# A nanobody on the helical face of a DUF222 protein

The binder, a 124-residue nanobody, covered a helical surface of a bacterial DUF222 domain-containing protein, where small nonpolar side chains lay among charged ones. All structures and binding outcomes here were computed, and none was measured in the lab.

Target: MEHSRVALPEPEYLARIGEIVYTVSSMEWTLLDDLHRLAAYLPAPLTLKELEPQTTGAIGACASKAAAMGMAPGPVREFIAVCGTALTEAAKIRNDVLHARPATHPEQDQRLSRTCTRREGRKFVLDGTQFWITDECLDDQVHRLNELLDDVNHARAALPLRQ

Starting nanobody: QVQLQESGGGLVQAGGSLRLSCAASEHTSSIKTLGWFRQAPGKEREFVAAINLRVDLTYYADSVKGRFTISRDNAKRTQYLQMSSLKPEDTAVYYCAAALKVGGYDRPEAYAYWGQGTQVTVSS

Predicted starting complex, target first:
């Protein structure tokens, strides 16, 4: 089996990164799979055709905007709003990993390192903050994604429609 | 463990107003939904109002929409139910409640913590 020729961290670290990516995709499709069933209640931008090609963060923003403008019944509005917030935060978690710099940790071999940026007007500038994405950091991120999944699934279960 | 305490109930004339308060014994980030329910004698407990803290959305029963407003003050760990244009049909024991999950805001079984209740009586 051919492996990447870069210096890699151990398989468990890589597996946790893969788990984050897969979990964000699963969360996204929890919303997308239900769009057809909810079509009678949803505004025009909330269709599979419109949302599938967009990023996770853009899907989240669209859902939050639609819920803020209002829709009925209340449980549908709650589900769409919860998905919007969850996908926006999940996208940030995934992006922190995907945009991190691979580097050699002083004590742990290959790890990801994140240099944070902030927005000043239309530019992103370095804010000087840097931290290692340690195994504990990945564990915290997976835990946070599971909390977001729970919110989505609980709101989904409260829908008045047959699933 | 969170304990909830209602206050502000009492006797009021029809057309009047009351503000109910519900204080929490401690601040906890695990609470995701705040709600108010009421129960008149011989009737089942019914949903009045809720706020989903994750997305900052409010919900009201049709019978109170436009007359009641749910709100909160995080600094005081307190939620409020402002009741206006009160009717004799609003007479009930009012309960505040808190849930550890989103979803089911209008169902009592979704709520983990309950206050002891405060009586609201609206005279004609």
């Amino acid at each position: 089996m051919e492996h990447s020729r870069v210096a890699l961290p151990e398989p468990e670290y890589l597996a946790r990164i893969g788990e984050i990516v897969y979990t964000v995709s699963s969360m996204e499709w929890t919303l997308l799979d239900d769009l057809h069933r909810l079509a009678a209640y949803l505004p025009a931008p909330l269709t599979l055709k419109e949302l599938e090609p967009q990023t996770t963060g853009a899907i989240g923003a669209c859902a939050s905007k639609a819920a803020a403008m209002g829709m009925a019944p209340g449980p549908v509005r709650e589900f769409i709003a919860v998905c919007g917030t969850a996908l926006t935060e999940a996208a940030k978690i995934r992006n922190d990993v995907l945009h991190a710099r691979p580097a050699t940790h002083p004590e742990q071999d290959q790890r990801l390192s994140r240099t944070c940026t902030r927005r000043e007007g239309r530019k992103f500038v370095l804010d000087g903050t840097q931290f290692w994405i340690t195994d504990e950091c990945l564990d915290d991120q997976v835990h946070r994604l599971n909390e977001l999944l729970d919110d989505v699934n609980h709101a989904r279960a409260a829908l008045p429609l047959r699933q | 463990q969170v304990q909830l305490q209602e206050s502000g109930g009492g006797l009021v004339q029809a057309g009047g107003s009351l503000r109910l308060s519900c204080a929490a014994s401690e601040h906890t980030s695990s609470i995701k939904t705040l709600g108010w329910f009421r129960q008149a004698p011989g009737k089942e407990r019914e949903f009045v109002a809720a706020i989903n803290l994750r997305v900052d959305l409010t919900y009201y029963a049709d019978s109170v929409k436009g007359r009641f407003t749910i709100s909160r003050d995080n600094a005081k760990r307190t939620q409020y139910l402002q009741m206006s244009s009160l009717k004799p049909e609003d007479t009930a024991v009012y309960y505040c409640a808190a849930a550890l999950k989103v979803g089911g805001y209008d169902r009592p079984e979704a709520y983990a913590y309950w206050g002891q209740g405060t009586q609201v009586t609206v005279s004609s």

Numbering is sequential along each chain, not by an antibody scheme. Each variant was built on the incumbent, the best design so far, and compared with it.

## The CDR loops across the helices

K32L/R54I/K101Q replaced three basic binder residues. Lys32 in CDR1 and Arg54 in CDR2 had salt bridges to target Asp151, with Arg54 also near target Arg144, while Lys101 in CDR3 lay against target His154. The predicted advantage went heavily to the incumbent. No reliable pose emerged, perhaps because both partners of Asp151 were removed at once.

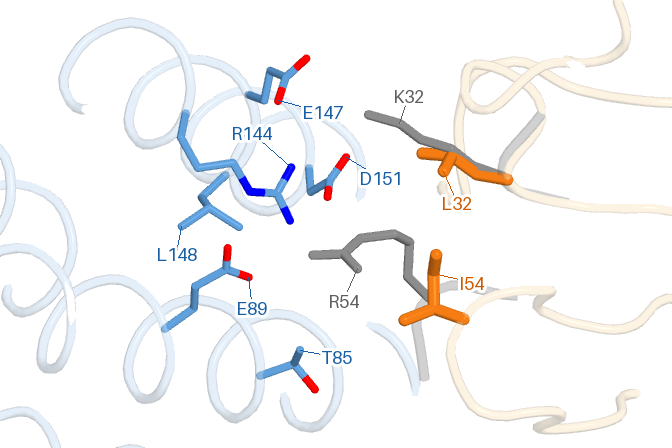
R54I and K32L overlaid on the incumbent's pose near target Arg144 and Asp151, with old side chains gray, new ones orange and target residues blue. Only one of the repeated predictions is pictured each time, with dashes for its possible hydrogen bonds; the discussion ignores those that don't recur across predictions.

V55I/K101H/Y105L changed Val55 in CDR2, which sat on target Ala81 and Val82, along with Lys101 and CDR3's Tyr105, which covered target Gly74 and Pro75. We expected much weaker binding than the incumbent's. The variant's placement was uncertain, and no single substitution could be blamed.

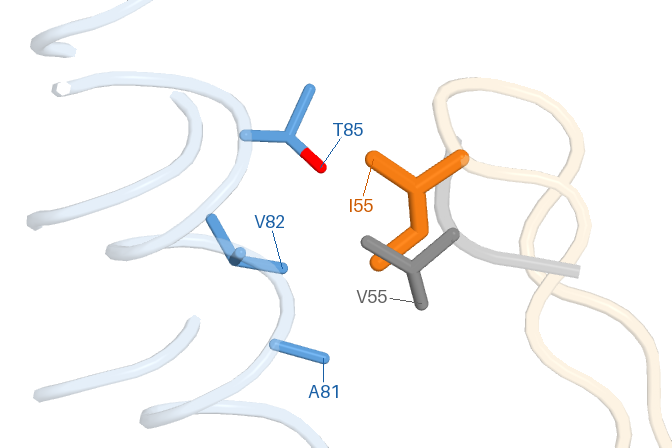
V55I beside target Ala81, Val82 and Thr85.

L57D put an acid in CDR2 where leucine had rested against target Arg77. Carrying it, the binder was predicted to attach far less firmly. No dependable pose showed a salt bridge, suggesting that nonpolar contact with the arginine mattered more than an opposite charge.

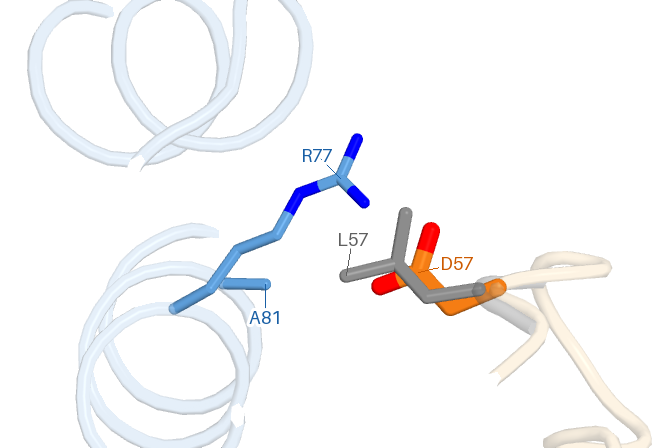
L57D overlaid on the incumbent's pose near target Arg77 and Ala81.

G103F added a ring to a CDR3 glycine that had grazed target Glu78, His154, Ala155 and Ala158. The computed binding comparison strongly favored the incumbent. The variant found no convincing pose; the ring may have lacked room, or the loop may have needed glycine's flexibility.

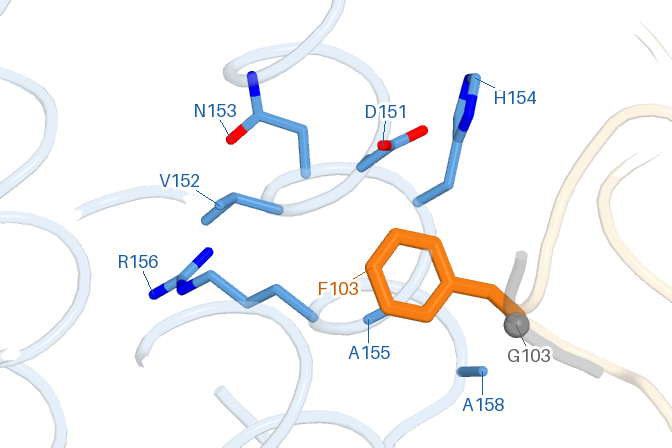
G103F overlaid on the incumbent's pose near target His154, Ala155 and Ala158.

R54Y/T58S/R107L removed Arg54's bridge to target Asp151 and altered two marginal contacts: CDR2's Thr58 with target Arg77, and CDR3's Arg107 with target Ala158. Expected binding was far weaker than the incumbent's. Without a trustworthy pose, the three effects could not be separated.

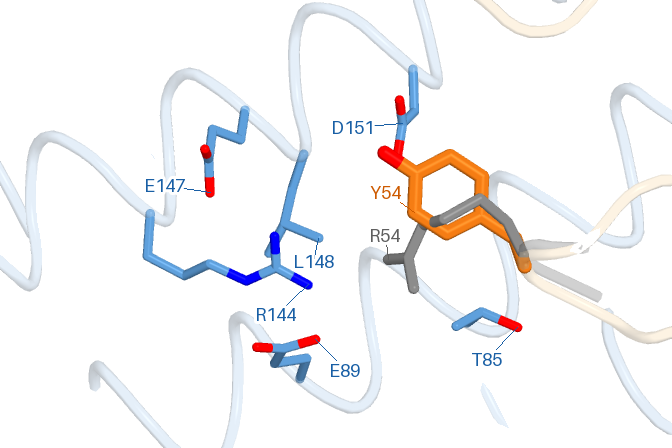
R54Y overlaid on the incumbent's pose near target Thr85, Arg144 and Asp151.

K32R/L57I/Y105G kept the positive charge facing target Asp151, reshaped the leucine on target Arg77 and deleted the ring over target Gly74 and Pro75. The binder was predicted to hold much less firmly and could not be placed with confidence. Losing the ring was one possible cause among three.

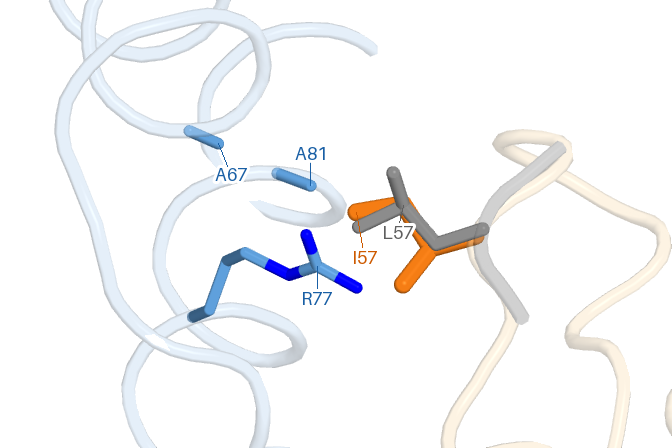
L57I beside target Ala67, Arg77 and Ala81.

## CDR3 and the edge near Ala158

R107M alone replaced the arginine that had brushed target Ala158. In predicted binding, the incumbent led by a wide margin. Methionine made no consistent contact with the target, but so small a change in contacts did not explain the drop.

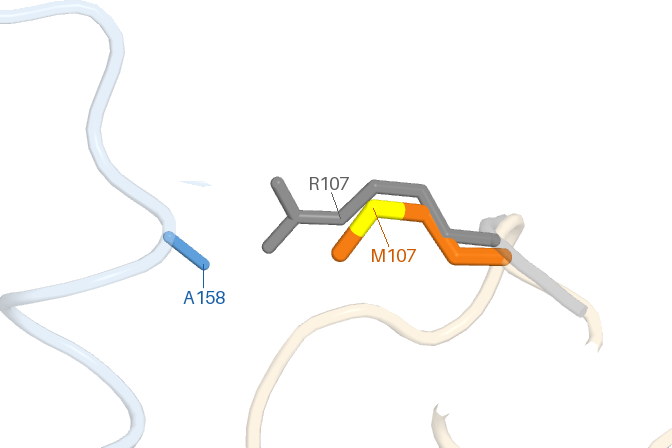
R107M near target Ala158.

L57W/K101H/G104Y introduced aromatic side chains at Leu57, against target Arg77, at Lys101, against target His154, and at Gly104, which skimmed target Glu78 and Ala158. We expected binding well below the incumbent's. No firm pose resulted, possibly because the added bulk crowded the interface.

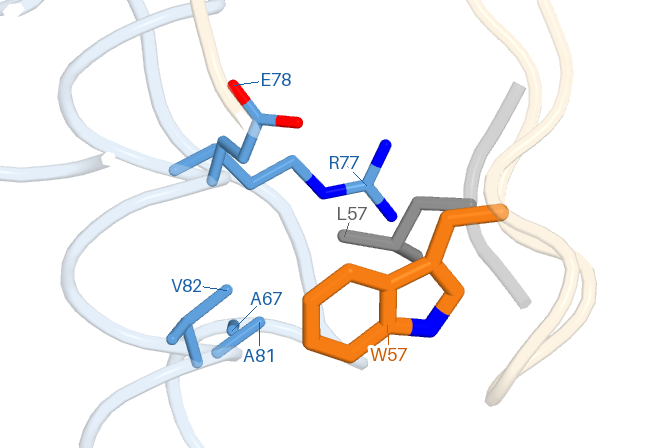
L57W overlaid on the incumbent's pose near target Arg77, Glu78 and Ala81.

R107L tested leucine by itself at the light contact with target Ala158. The binder was predicted to attach far less firmly. Leucine had no lasting target contact, and binder Tyr105 came off target Gly74. Since methionine had also fared poorly, Arg107 may have helped through its charge or by shaping CDR3.

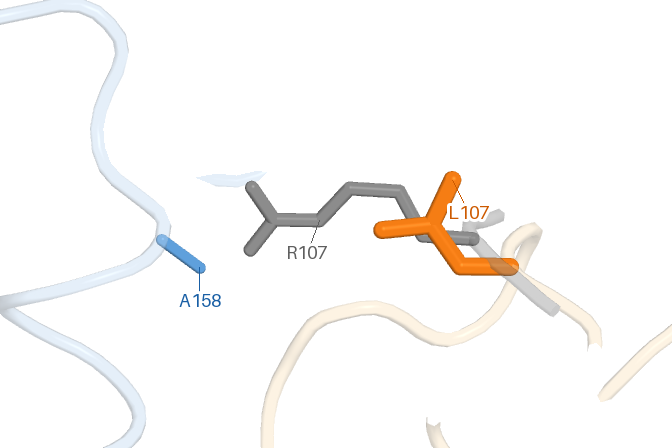
R107L near target Ala158.

K101H/G103K/Y105V altered CDR3 at Lys101, on target His154, at Gly103, lightly touching that same helix, and at Tyr105, on target Gly74 and Pro75. The computed advantage lay overwhelmingly with the incumbent. The pose was unresolved. Crowding at position 103 would fit the G103F result, although it was not isolated here.

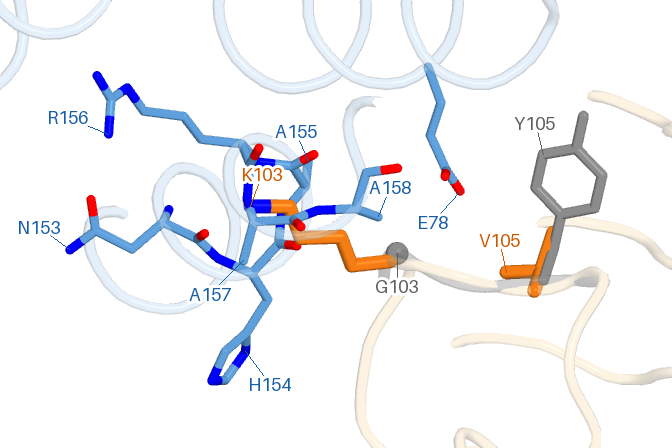
G103K and Y105V overlaid on the incumbent's pose near target Glu78, His154 and Ala158.

## CDR1 and CDR2, from Arg77 to Asp151

L57Y exchanged the leucine on target Arg77 for an aromatic ring. Binding was expected to be much weaker than the incumbent's, and no credible pose appeared. Taken with L57D, this suggested a site sensitive to both size and polarity.

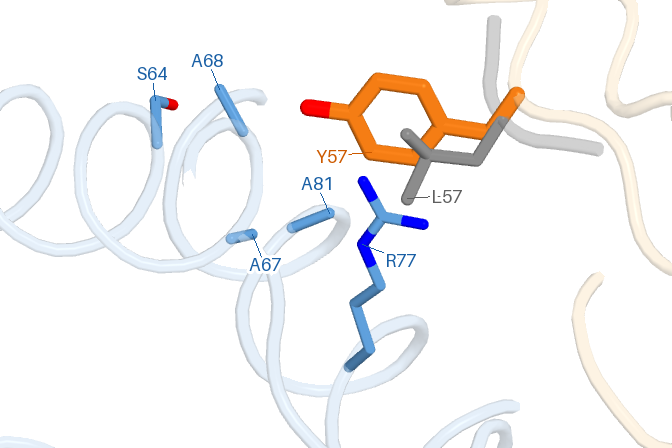
L57Y overlaid on the incumbent's pose near target Ala67, Arg77 and Ala81.

K32D reversed the charge of the lysine paired with target Asp151. The binder was predicted to hold far less firmly. It had no reliable pose, probably because an attraction had become a repulsion between two acids.

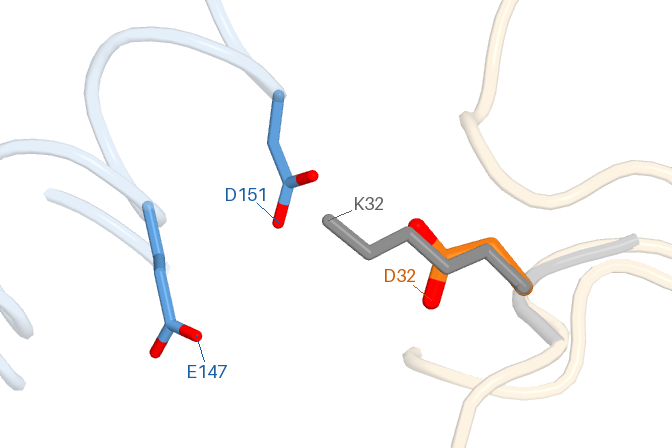
K32D overlaid on the incumbent's pose near target Glu147 and Asp151.

R54V put a small nonpolar residue in place of the arginine that bridged to target Asp151 while lying near target Arg144. The predicted advantage went to the variant, which became the incumbent. Val54 only grazed target Thr85 and Asp151, so the gain plausibly came from relieving repulsion with Arg144. Valine had not been enough to test the earlier combinations, but it showed that this salt bridge was dispensable.

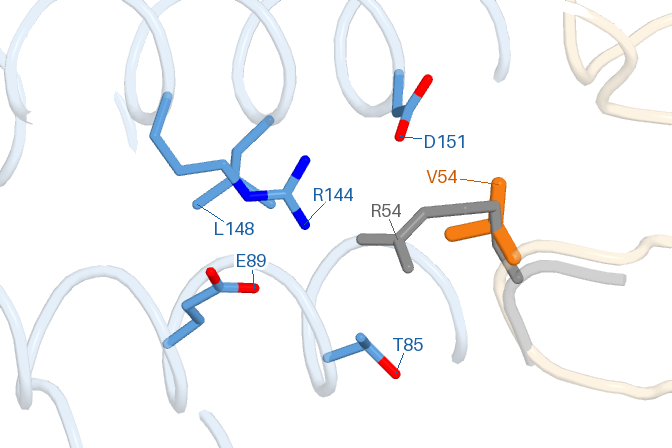
R54V among target Thr85, Arg144, Leu148 and Asp151.

V54Y enlarged that valine, with its light contacts to target Thr85 and Asp151. We expected weaker binding than the incumbent's, so valine stayed. Tyr54 packed against target Val82 and Thr85 and hydrogen-bonded to the backbone of target Ala86. Binder Val102 gained contact with target Glu78, while binder Gly103 lost its backbone hydrogen bond to that residue. These contacts did not clearly explain the decline, though accommodating the hydroxyl may have carried a cost.

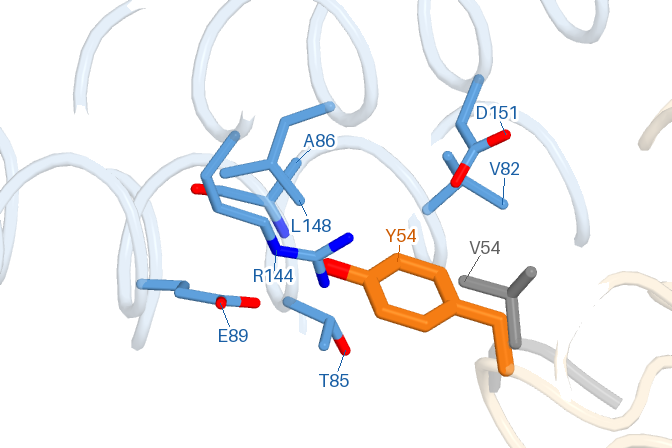
V54Y among target Val82, Thr85 and Ala86.

## Around Glu78 and Val82

N52K/K101Q/Y105I changed CDR2's Asn52, which hydrogen-bonded to target Glu78, together with Lys101 on target His154 and Tyr105 on target Gly74. The binder was predicted to attach much less firmly. With three contacts altered and no secure pose, the cause remained open.

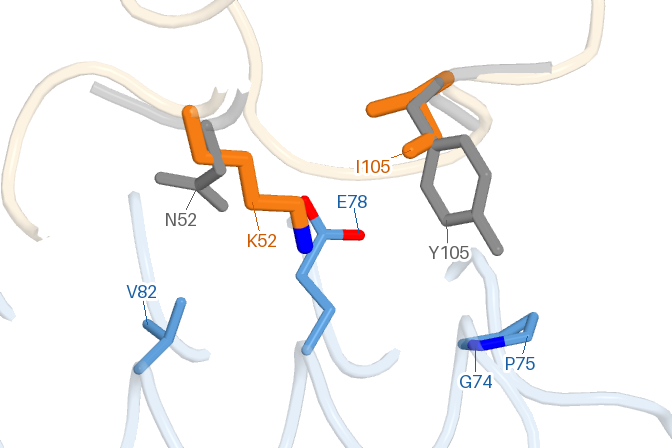
N52K and Y105I overlaid on the incumbent's pose near target Gly74, Pro75 and Glu78.

N52R alone offered target Glu78 a positive charge in place of asparagine's hydrogen bond. Computed binding favored the incumbent by a large margin. Arg52 formed a salt bridge with Glu78 and touched target Ala81, but the whole binder shifted. Its Lys32 traded target Asp151 for Glu89, and its Val55 left target Ala81 and Val82 for Ser64 and Ala68. The longer side chain apparently did not fit the original arrangement.

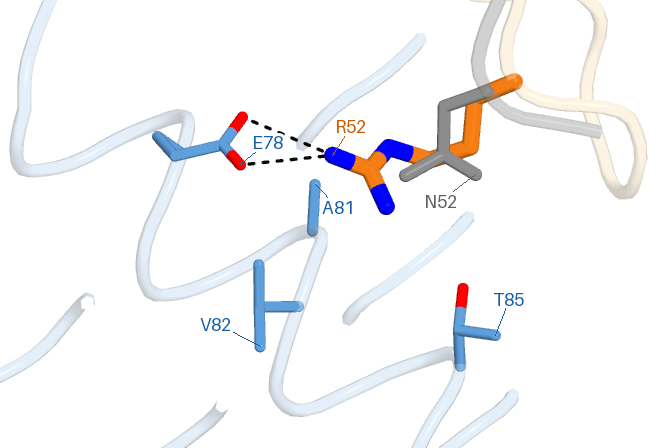
N52R near target Glu78, Ala81 and Val82, with the old binder overlaid on the new pose.

V54F/Y59F/V102I changed Val54, lightly touching target Thr85 and Asp151, CDR2's Tyr59, on target Gly74, and CDR3's Val102, on target Asp151 and Ala155. We expected stronger binding than the incumbent's, and all three substitutions were kept. Phe54 nestled against target Val82, Thr85, Ala86 and Leu148. Phe59 added target Glu78 to its contacts, and Ile102 added target Glu78 and Val82. Broader nonpolar packing probably outweighed the loss of binder Gly103's backbone hydrogen bond to Glu78, though no substitution could be credited individually.

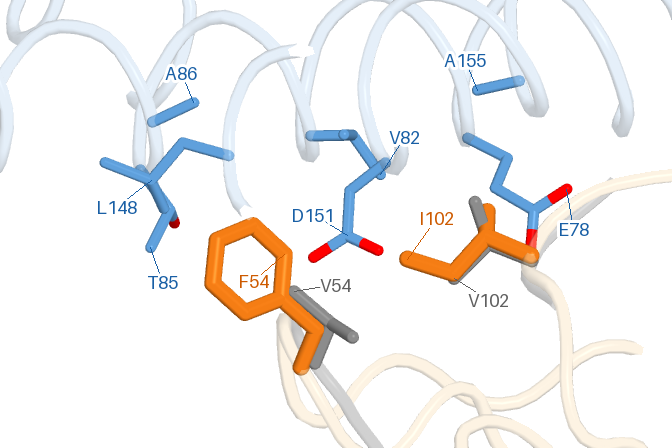
V102I and V54F among target Val82, Thr85, Ala86, Leu148 and Ala155.

## The interface as a whole

That variant was the best overall, differing from the start by R54F/Y59F/V102I. Its interface was modelled with confidence, and its predicted binding was far better than the starting nanobody's.

Final nanobody: QVQLQESGGGLVQAGGSLRLSCAASEHTSSIKTLGWFRQAPGKEREFVAAINLFVDLTFYADSVKGRFTISRDNAKRTQYLQMSSLKPEDTAVYYCAAALKIGGYDRPEAYAYWGQGTQVTVSS

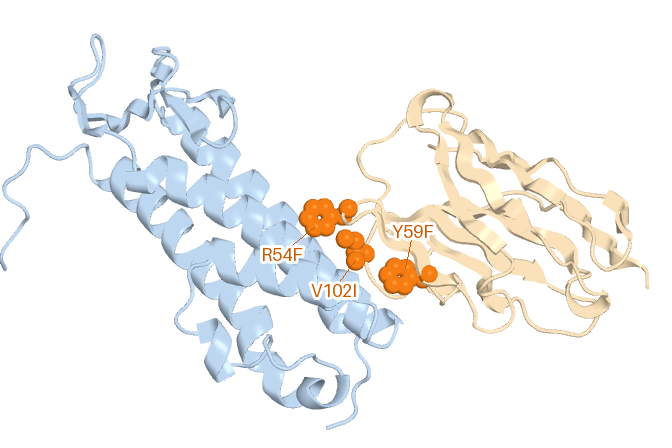
The final complex, with the target pale blue, the binder pale orange and side chains that differ from the start as orange spheres.

The predictions favored a nonpolar center around target Val82. Binder position 54 did better with valine than with arginine or tyrosine, and the best design combined Phe54, reaching target Leu148, with Val55 on target Ala81 and Ile102 on target Ala155. Binder Phe59 and Tyr105 covered target Gly74 and Glu78.

Around that center, the predictions favored a positive Lys32 facing target Asp151, a short hydrogen-bonding Asn52 at target Glu78, and a medium-sized aliphatic Leu57 against target Arg77. Binder Lys101 stayed on target His154, but was never varied alone.

They disfavored an acid at binder position 32, arginine at 52 or 54, aspartate or tyrosine at 57, bulk at Gly103, and nonpolar replacements for Arg107, despite its slight contact with the target.